The binder, a nanobody, covered a largely helical surface of an Oscillospiraceae ribosomal protein eL8/eL30/eS12/Gadd45 domain-containing protein, where nonpolar side chains lay among polar and basic ones. Every structure and binding outcome described here was computed, not measured.

Target sequence: MRFMMRWKRLCRSLPVSRRDQIMPDAAENRLTASLTMCRKAGKLLLGFDAVKDAVGQGNVKCILLASDVSPKTEKEIRFYAEQVPVRKLPLSMDTLKQFFRKRTAVFGICEDGFAAKLLTLVPESTE

Starting binder: QVQLVESGGGLVRTGGSLRLSCAASGSISRIYLTKWYRQAPGLQREWIATIIGYESKTYASSVEGRFTGSRENEETVYLYLNNLEPEDTAVYYCEVFDVDNDEWYWGQGTQVTVSS

Residues are numbered sequentially along each chain, without antibody numbering. Initially, the binder's CDR1 lay against target Thr36, Met37 and Lys40, its CDR2 against Gln98, Phe99 and Arg101, and its CDR3 against Asn29, Ala33 and Met37. Each design made two swaps in the parent, the best binder so far, and replaced it only if it scored higher.

## Design 1

With glutamate in place of Tyr32 (CDR1) and tryptophan in place of Asp102 (CDR3), predicted binding improved. Glu32 still touched target Met37 and turned a packing contact with Lys40 into a salt bridge. Trp102 traded a salt bridge to target Lys117 for nonpolar contact with Met37. These gains apparently outweighed the losses, which included the bridge from binder Lys35 to target Glu28. Both swaps were carried forward.

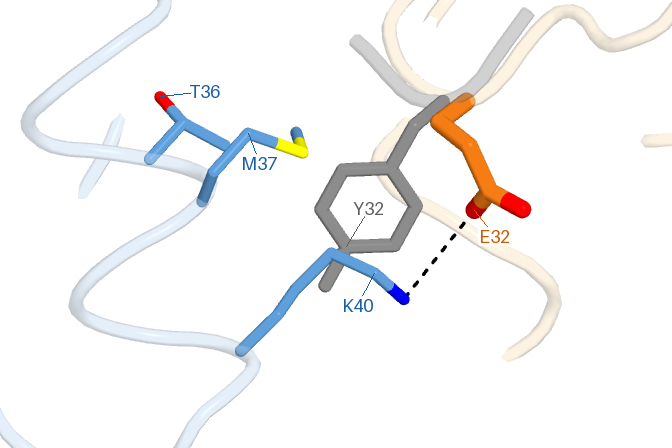
Glutamate in place of Tyr32 near target Thr36, Met37 and Lys40, with the old side chain gray, the new one orange and target residues blue. Throughout, dashed lines are the polar contacts of just the one model drawn; the text goes by what most predictions agree on, which may be fewer bonds.

## Design 2

Phenylalanine in place of Ile52 (CDR2) and serine in place of Trp104 (CDR3) scored far below the parent. Ile52 had rested against target Thr36, Lys40 and Phe99, and Trp104 against Asn29 and Ala33. No reliable complex emerged, leaving crowding at 52 and lost packing at 104 as possible causes.

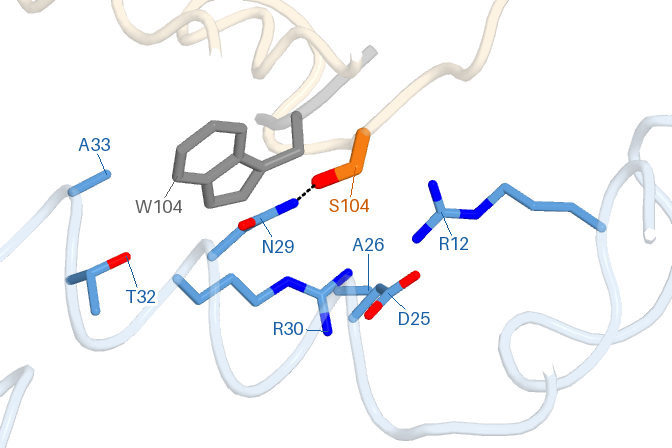
Serine in place of Trp104 near target Asn29, Arg30 and Ala33.

## Design 3

Predicted affinity decreased sharply with asparagine in place of Gly53 and tyrosine in place of Thr58, both in CDR2. Gly53 had only grazed target Lys40, while Thr58 had lain against Gln98 and Arg101. Both side chains grew, but the modelled pose was too uncertain to implicate either.

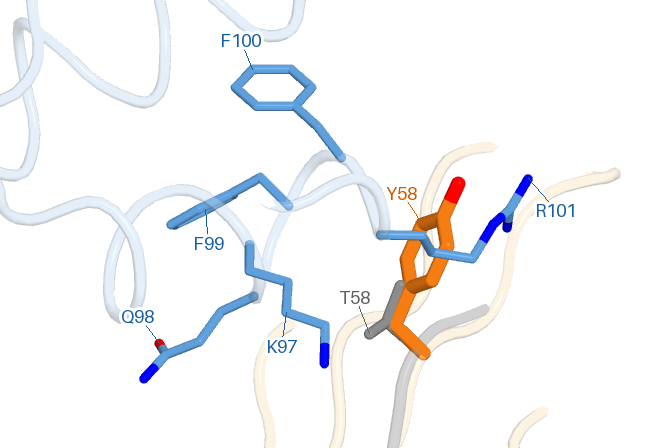
Tyrosine in place of Thr58, laid onto the parent's pose near target Gln98, Phe99 and Arg101.

## Design 4

Tryptophan in place of Leu33 (CDR1), together with phenylalanine in place of Ile52, greatly reduced predicted binding. Both original residues had touched target Thr36 and Phe99. Two aromatic rings may have overfilled that shared space, although there was no dependable pose to confirm it.

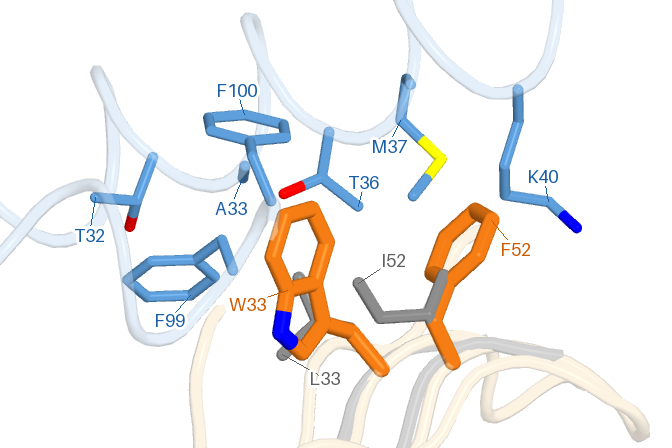
Tryptophan in place of Leu33 and phenylalanine in place of Ile52, laid onto the parent's pose near target Thr36 and Phe99.

## Design 5

The modelled interaction got much stronger with valine in place of Ile52 and tyrosine in place of Ser56, both in CDR2. Ser56 had scarcely reached target Arg101. Tyr56 lay along Phe99, Phe100 and Arg101 and hydrogen-bonded to Lys97 and the backbone of Phe100, plausibly anchoring CDR2 on this target loop. The smaller Val52 retained only Phe99, and the binder shifted, restoring its salt bridge to target Glu28. This design became the parent.

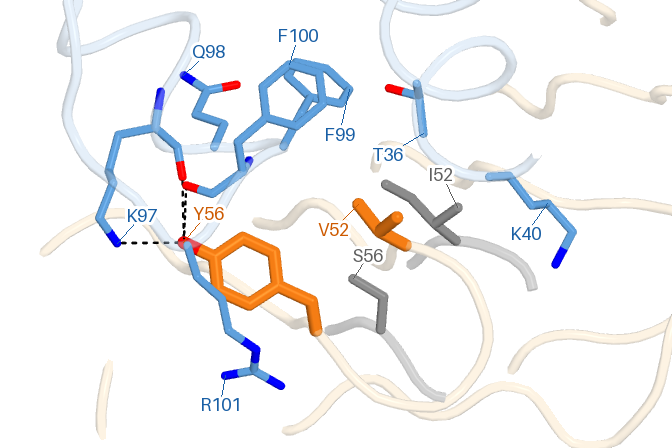
Tyrosine in place of Ser56 and valine in place of Ile52 near target Lys97, Phe99, Phe100 and Arg101.

## Design 6

Tryptophan in place of Leu33 and phenylalanine in place of Val52 were expected to hurt considerably. Leu33 had contacted target Ala33, Thr36 and Phe99, and Val52 had shared Phe99. Even with Tyr56 present, the aromatic pair again yielded no trustworthy complex.

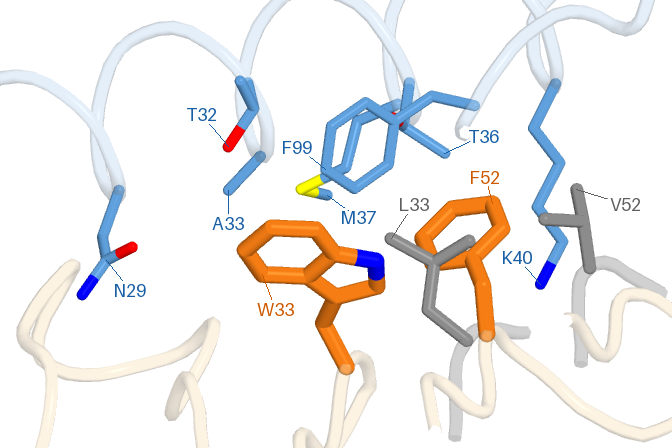
Tryptophan in place of Leu33 and phenylalanine in place of Val52 near target Ala33, Thr36 and Phe99.

## Design 7

Predicted affinity increased with tryptophan in place of Leu33 and serine in place of Trp104. Trp33 kept target Ala33 and Phe99, left Thr36, reached Asn29 and hydrogen-bonded to Thr32. Ser104 still hydrogen-bonded to Asn29 but released Ala33, perhaps making room for the new ring. In the shifted pose, binder Glu32 gained hydrogen bonds to target Thr36 and the Met37 backbone, while binder Lys35 lost Glu28 and Asn29.

Both swaps were kept. Each had fared badly alongside Phe52, which made that residue the likelier source of the earlier trouble.

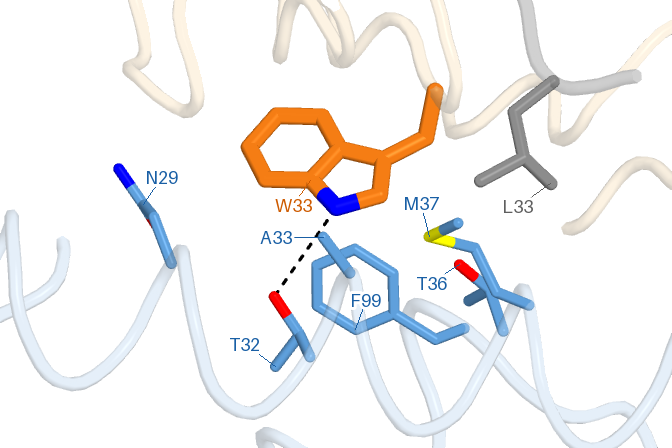
Tryptophan in place of Leu33 near target Asn29, Thr32, Ala33 and Phe99.

## Design 8

A design with tyrosine in place of Glu32 and glutamate in place of Trp102 scored far below the parent. Tyr32 preserved the hydrogen bonds but could not form the salt bridge to target Lys40. Glu102 paired with target Arg30 but gave up the tryptophan's contacts with Met37 and Lys117. Binder Glu103 lost its own bridge to Arg30, so the new charge pair probably added little.

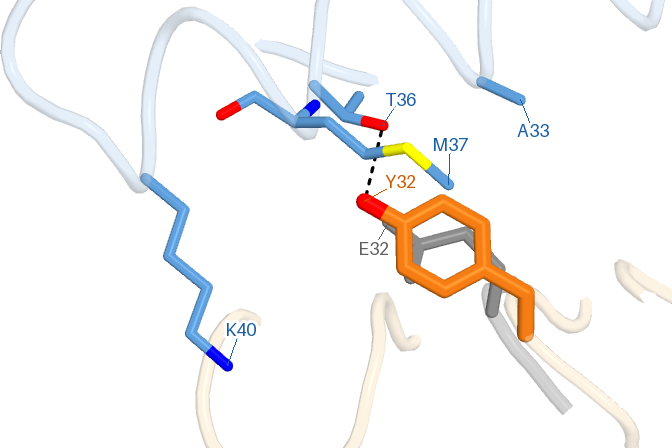
Tyrosine in place of Glu32 near target Thr36, Met37 and Lys40.

## Design 9

Glycine in place of Val52 and arginine in place of Tyr56 made the modelled interaction much weaker. In the parent, Val52 had come to rest on target Thr36, and Tyr56 on Arg39, Phe100 and Arg101. Neither replacement held a stable contact. Glycine has no side chain to pack, and arginine may have been repelled by the two target arginines.

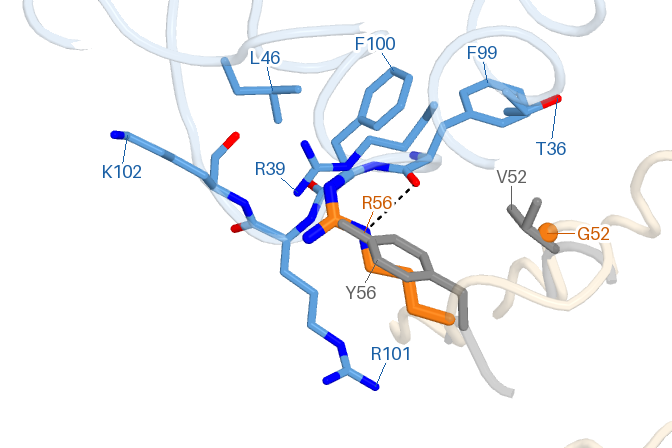
Arginine in place of Tyr56 and glycine in place of Val52 near target Thr36, Arg39, Phe100 and Arg101.

## Design 10

Predicted binding was greatly reduced by serine in place of Glu32 and aspartate in place of Glu103 (CDR3). Ser32 kept only the hydrogen bond to target Thr36, losing Ala33, Met37 and the Lys40 salt bridge. Asp103 remained acidic but hardly reached target Arg30, suggesting that length mattered as well as charge.

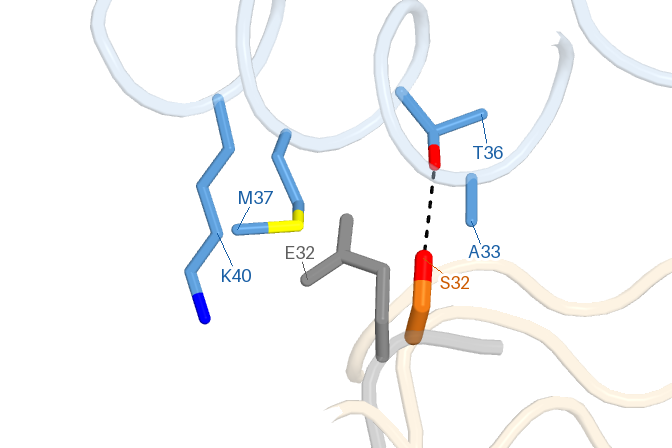
Serine in place of Glu32 near target Thr36, Met37 and Lys40.

## Design 11

With isoleucine in place of Thr50 (CDR2) and alanine in place of Tyr56, predicted affinity decreased. Ile50 contacted target Gln98 and Phe99 but lacked the hydroxyl to keep threonine's hydrogen bond to the Gln98 backbone. Ala56 lost all of the tyrosine's contacts, and binder Lys35 also lost its hydrogen bond to Gln98.

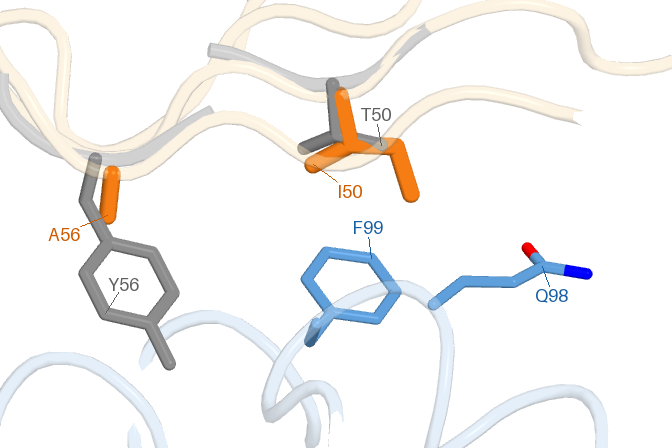
Alanine in place of Tyr56 and isoleucine in place of Thr50 near target Gln98 and Phe99, with the parent laid onto the new pose.

## Design 12

Histidine in place of Val52 and tyrosine in place of Phe97 (CDR3) weakened the modelled interaction. His52 kept target Thr36 and added hydrogen bonds to Arg39 and the Phe99 backbone, while Tyr97 kept Asn29, Arg30 and Ala33. The cost seemed to lie elsewhere: as the binder moved, its Trp102 left target Met37, and both Trp102 and Glu103 lost polar bonds to Arg30.

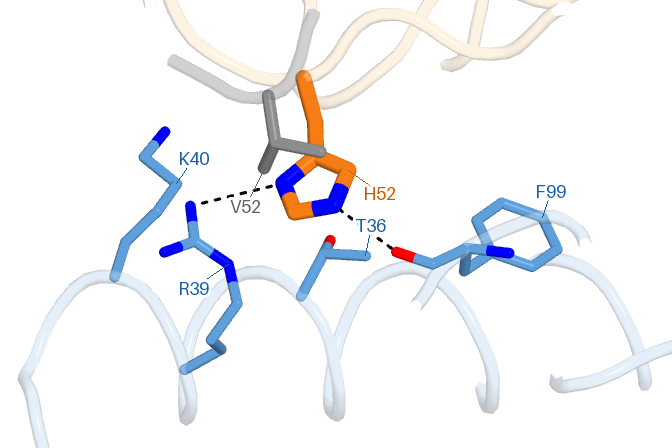
Histidine in place of Val52 near target Thr36, Arg39 and Phe99.

## Design 13

Asparagine in place of Phe97 and leucine in place of Trp102 were expected to hurt substantially. The two rings had together covered target Asn29, Arg30, Ala33, Met37 and Lys117. No credible pose remained, possibly because the smaller side chains left too little packing against the helix.

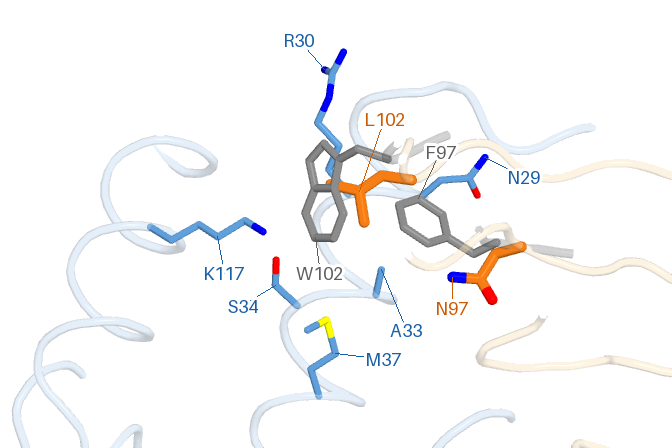
Leucine in place of Trp102 and asparagine in place of Phe97 near target Arg30, Ala33 and Met37.

## Design 14

Predicted binding was essentially unchanged with tyrosine in place of Trp102 and phenylalanine in place of Tyr105 (CDR3), so the parent stayed. Tyr102 kept its packing and backbone hydrogen bond with target Arg30 but lost Met37 and Lys117, and binder Glu103 lost its salt bridge. Neither residue at 105 engaged the target consistently. The contacts did not explain why these losses cost so little.

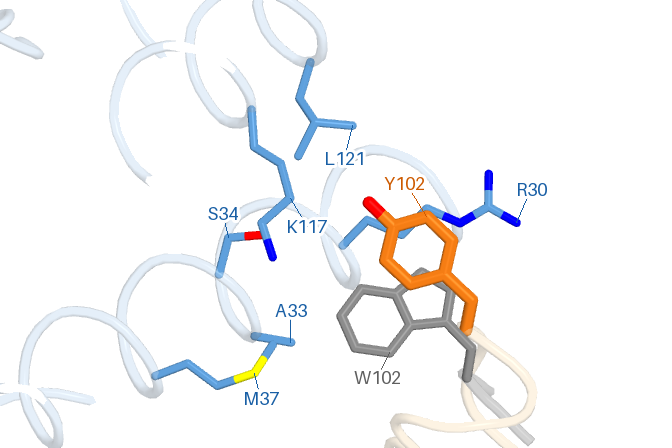
Tyrosine in place of Trp102 near target Arg30, Met37 and Lys117.

## Design 15

The combination of leucine in place of Gly53 and tryptophan in place of Ser104 scored well below the parent. Leu53 found no lasting contact, and Trp104 lay against target Asn29 and Arg30 without serine's hydrogen bond. Binder Glu32 lost its hydrogen bonds to target Thr36 and Met37, suggesting that the shifted pose had loosened CDR1.

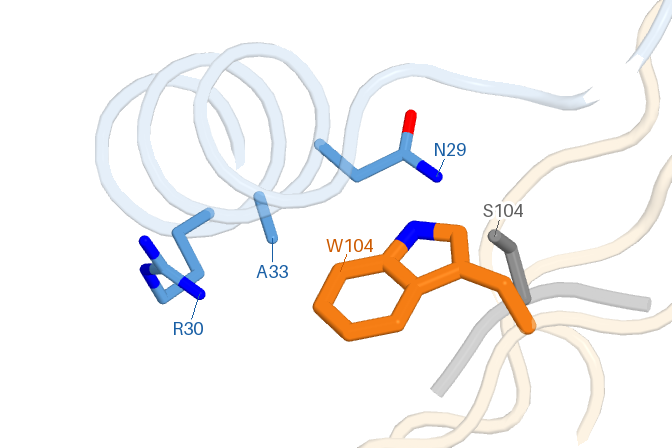
Tryptophan in place of Ser104 near target Asn29, Arg30 and Ala33, with the parent laid onto the new pose.

## Design 16

Glutamine in place of Gly53 and threonine in place of Lys57 (CDR2) left predicted affinity about the same, and neither was adopted. Gln53 made a backbone hydrogen bond to target Lys40, showing that a side chain could fit here. Thr57 lost a marginal contact with target Arg101, and the bonding of binder Tyr56 and Thr58 to Arg101 thinned, perhaps offsetting the gain.

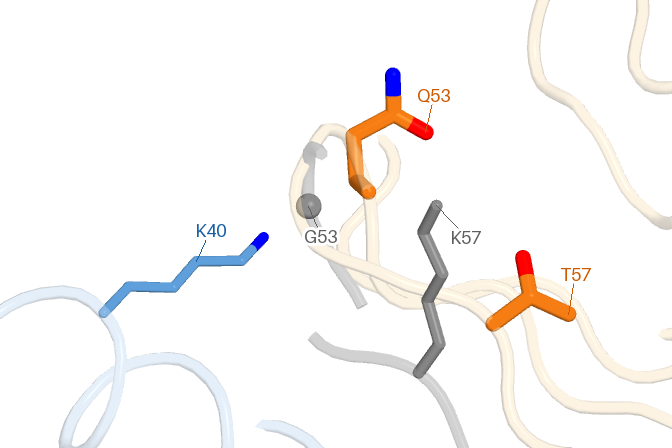
Glutamine in place of Gly53 and threonine in place of Lys57, with target Lys40.

## The final binder and the target's preferences

Design 7 was the best overall, with a confidently modelled interface and predicted binding far above that of the start. It carried Glu32, Trp33, Val52, Tyr56, Trp102 and Ser104.

Final binder: QVQLVESGGGLVRTGGSLRLSCAASGSISRIEWTKWYRQAPGLQREWIATIVGYEYKTYASSVEGRFTGSRENEETVYLYLNNLEPEDTAVYYCEVFDVDNWESYWGQGTQVTVSS

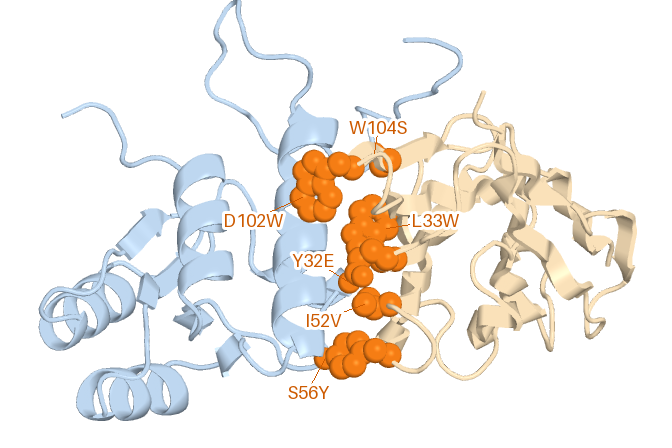
The final complex, with the target pale blue, the binder pale orange and side chains that differ from the start as orange spheres.

Because swaps came in pairs, individual preferences remained inferences. Along the target helix from Asn29 to Lys40, the predictions favored aromatic packing flanked by long acidic side chains. Binder Trp33 and Phe97 covered target Ala33, and a tryptophan or tyrosine at 102 lay against Arg30. Binder Glu32 and Glu103 paired with target Lys40 and Arg30, respectively. With Trp33 present, a small polar residue at 104 suited target Asn29.

Around target Gln98 to Arg101, the predictions favored tyrosine at binder position 56 and threonines at 50 and 58, whose hydroxyls could bond to the target backbone, with a compact valine at 52. They disfavored designs that put phenylalanine at 52, removed the ring at 56, shortened both glutamates, or stripped both aromatic rings from 97 and 102.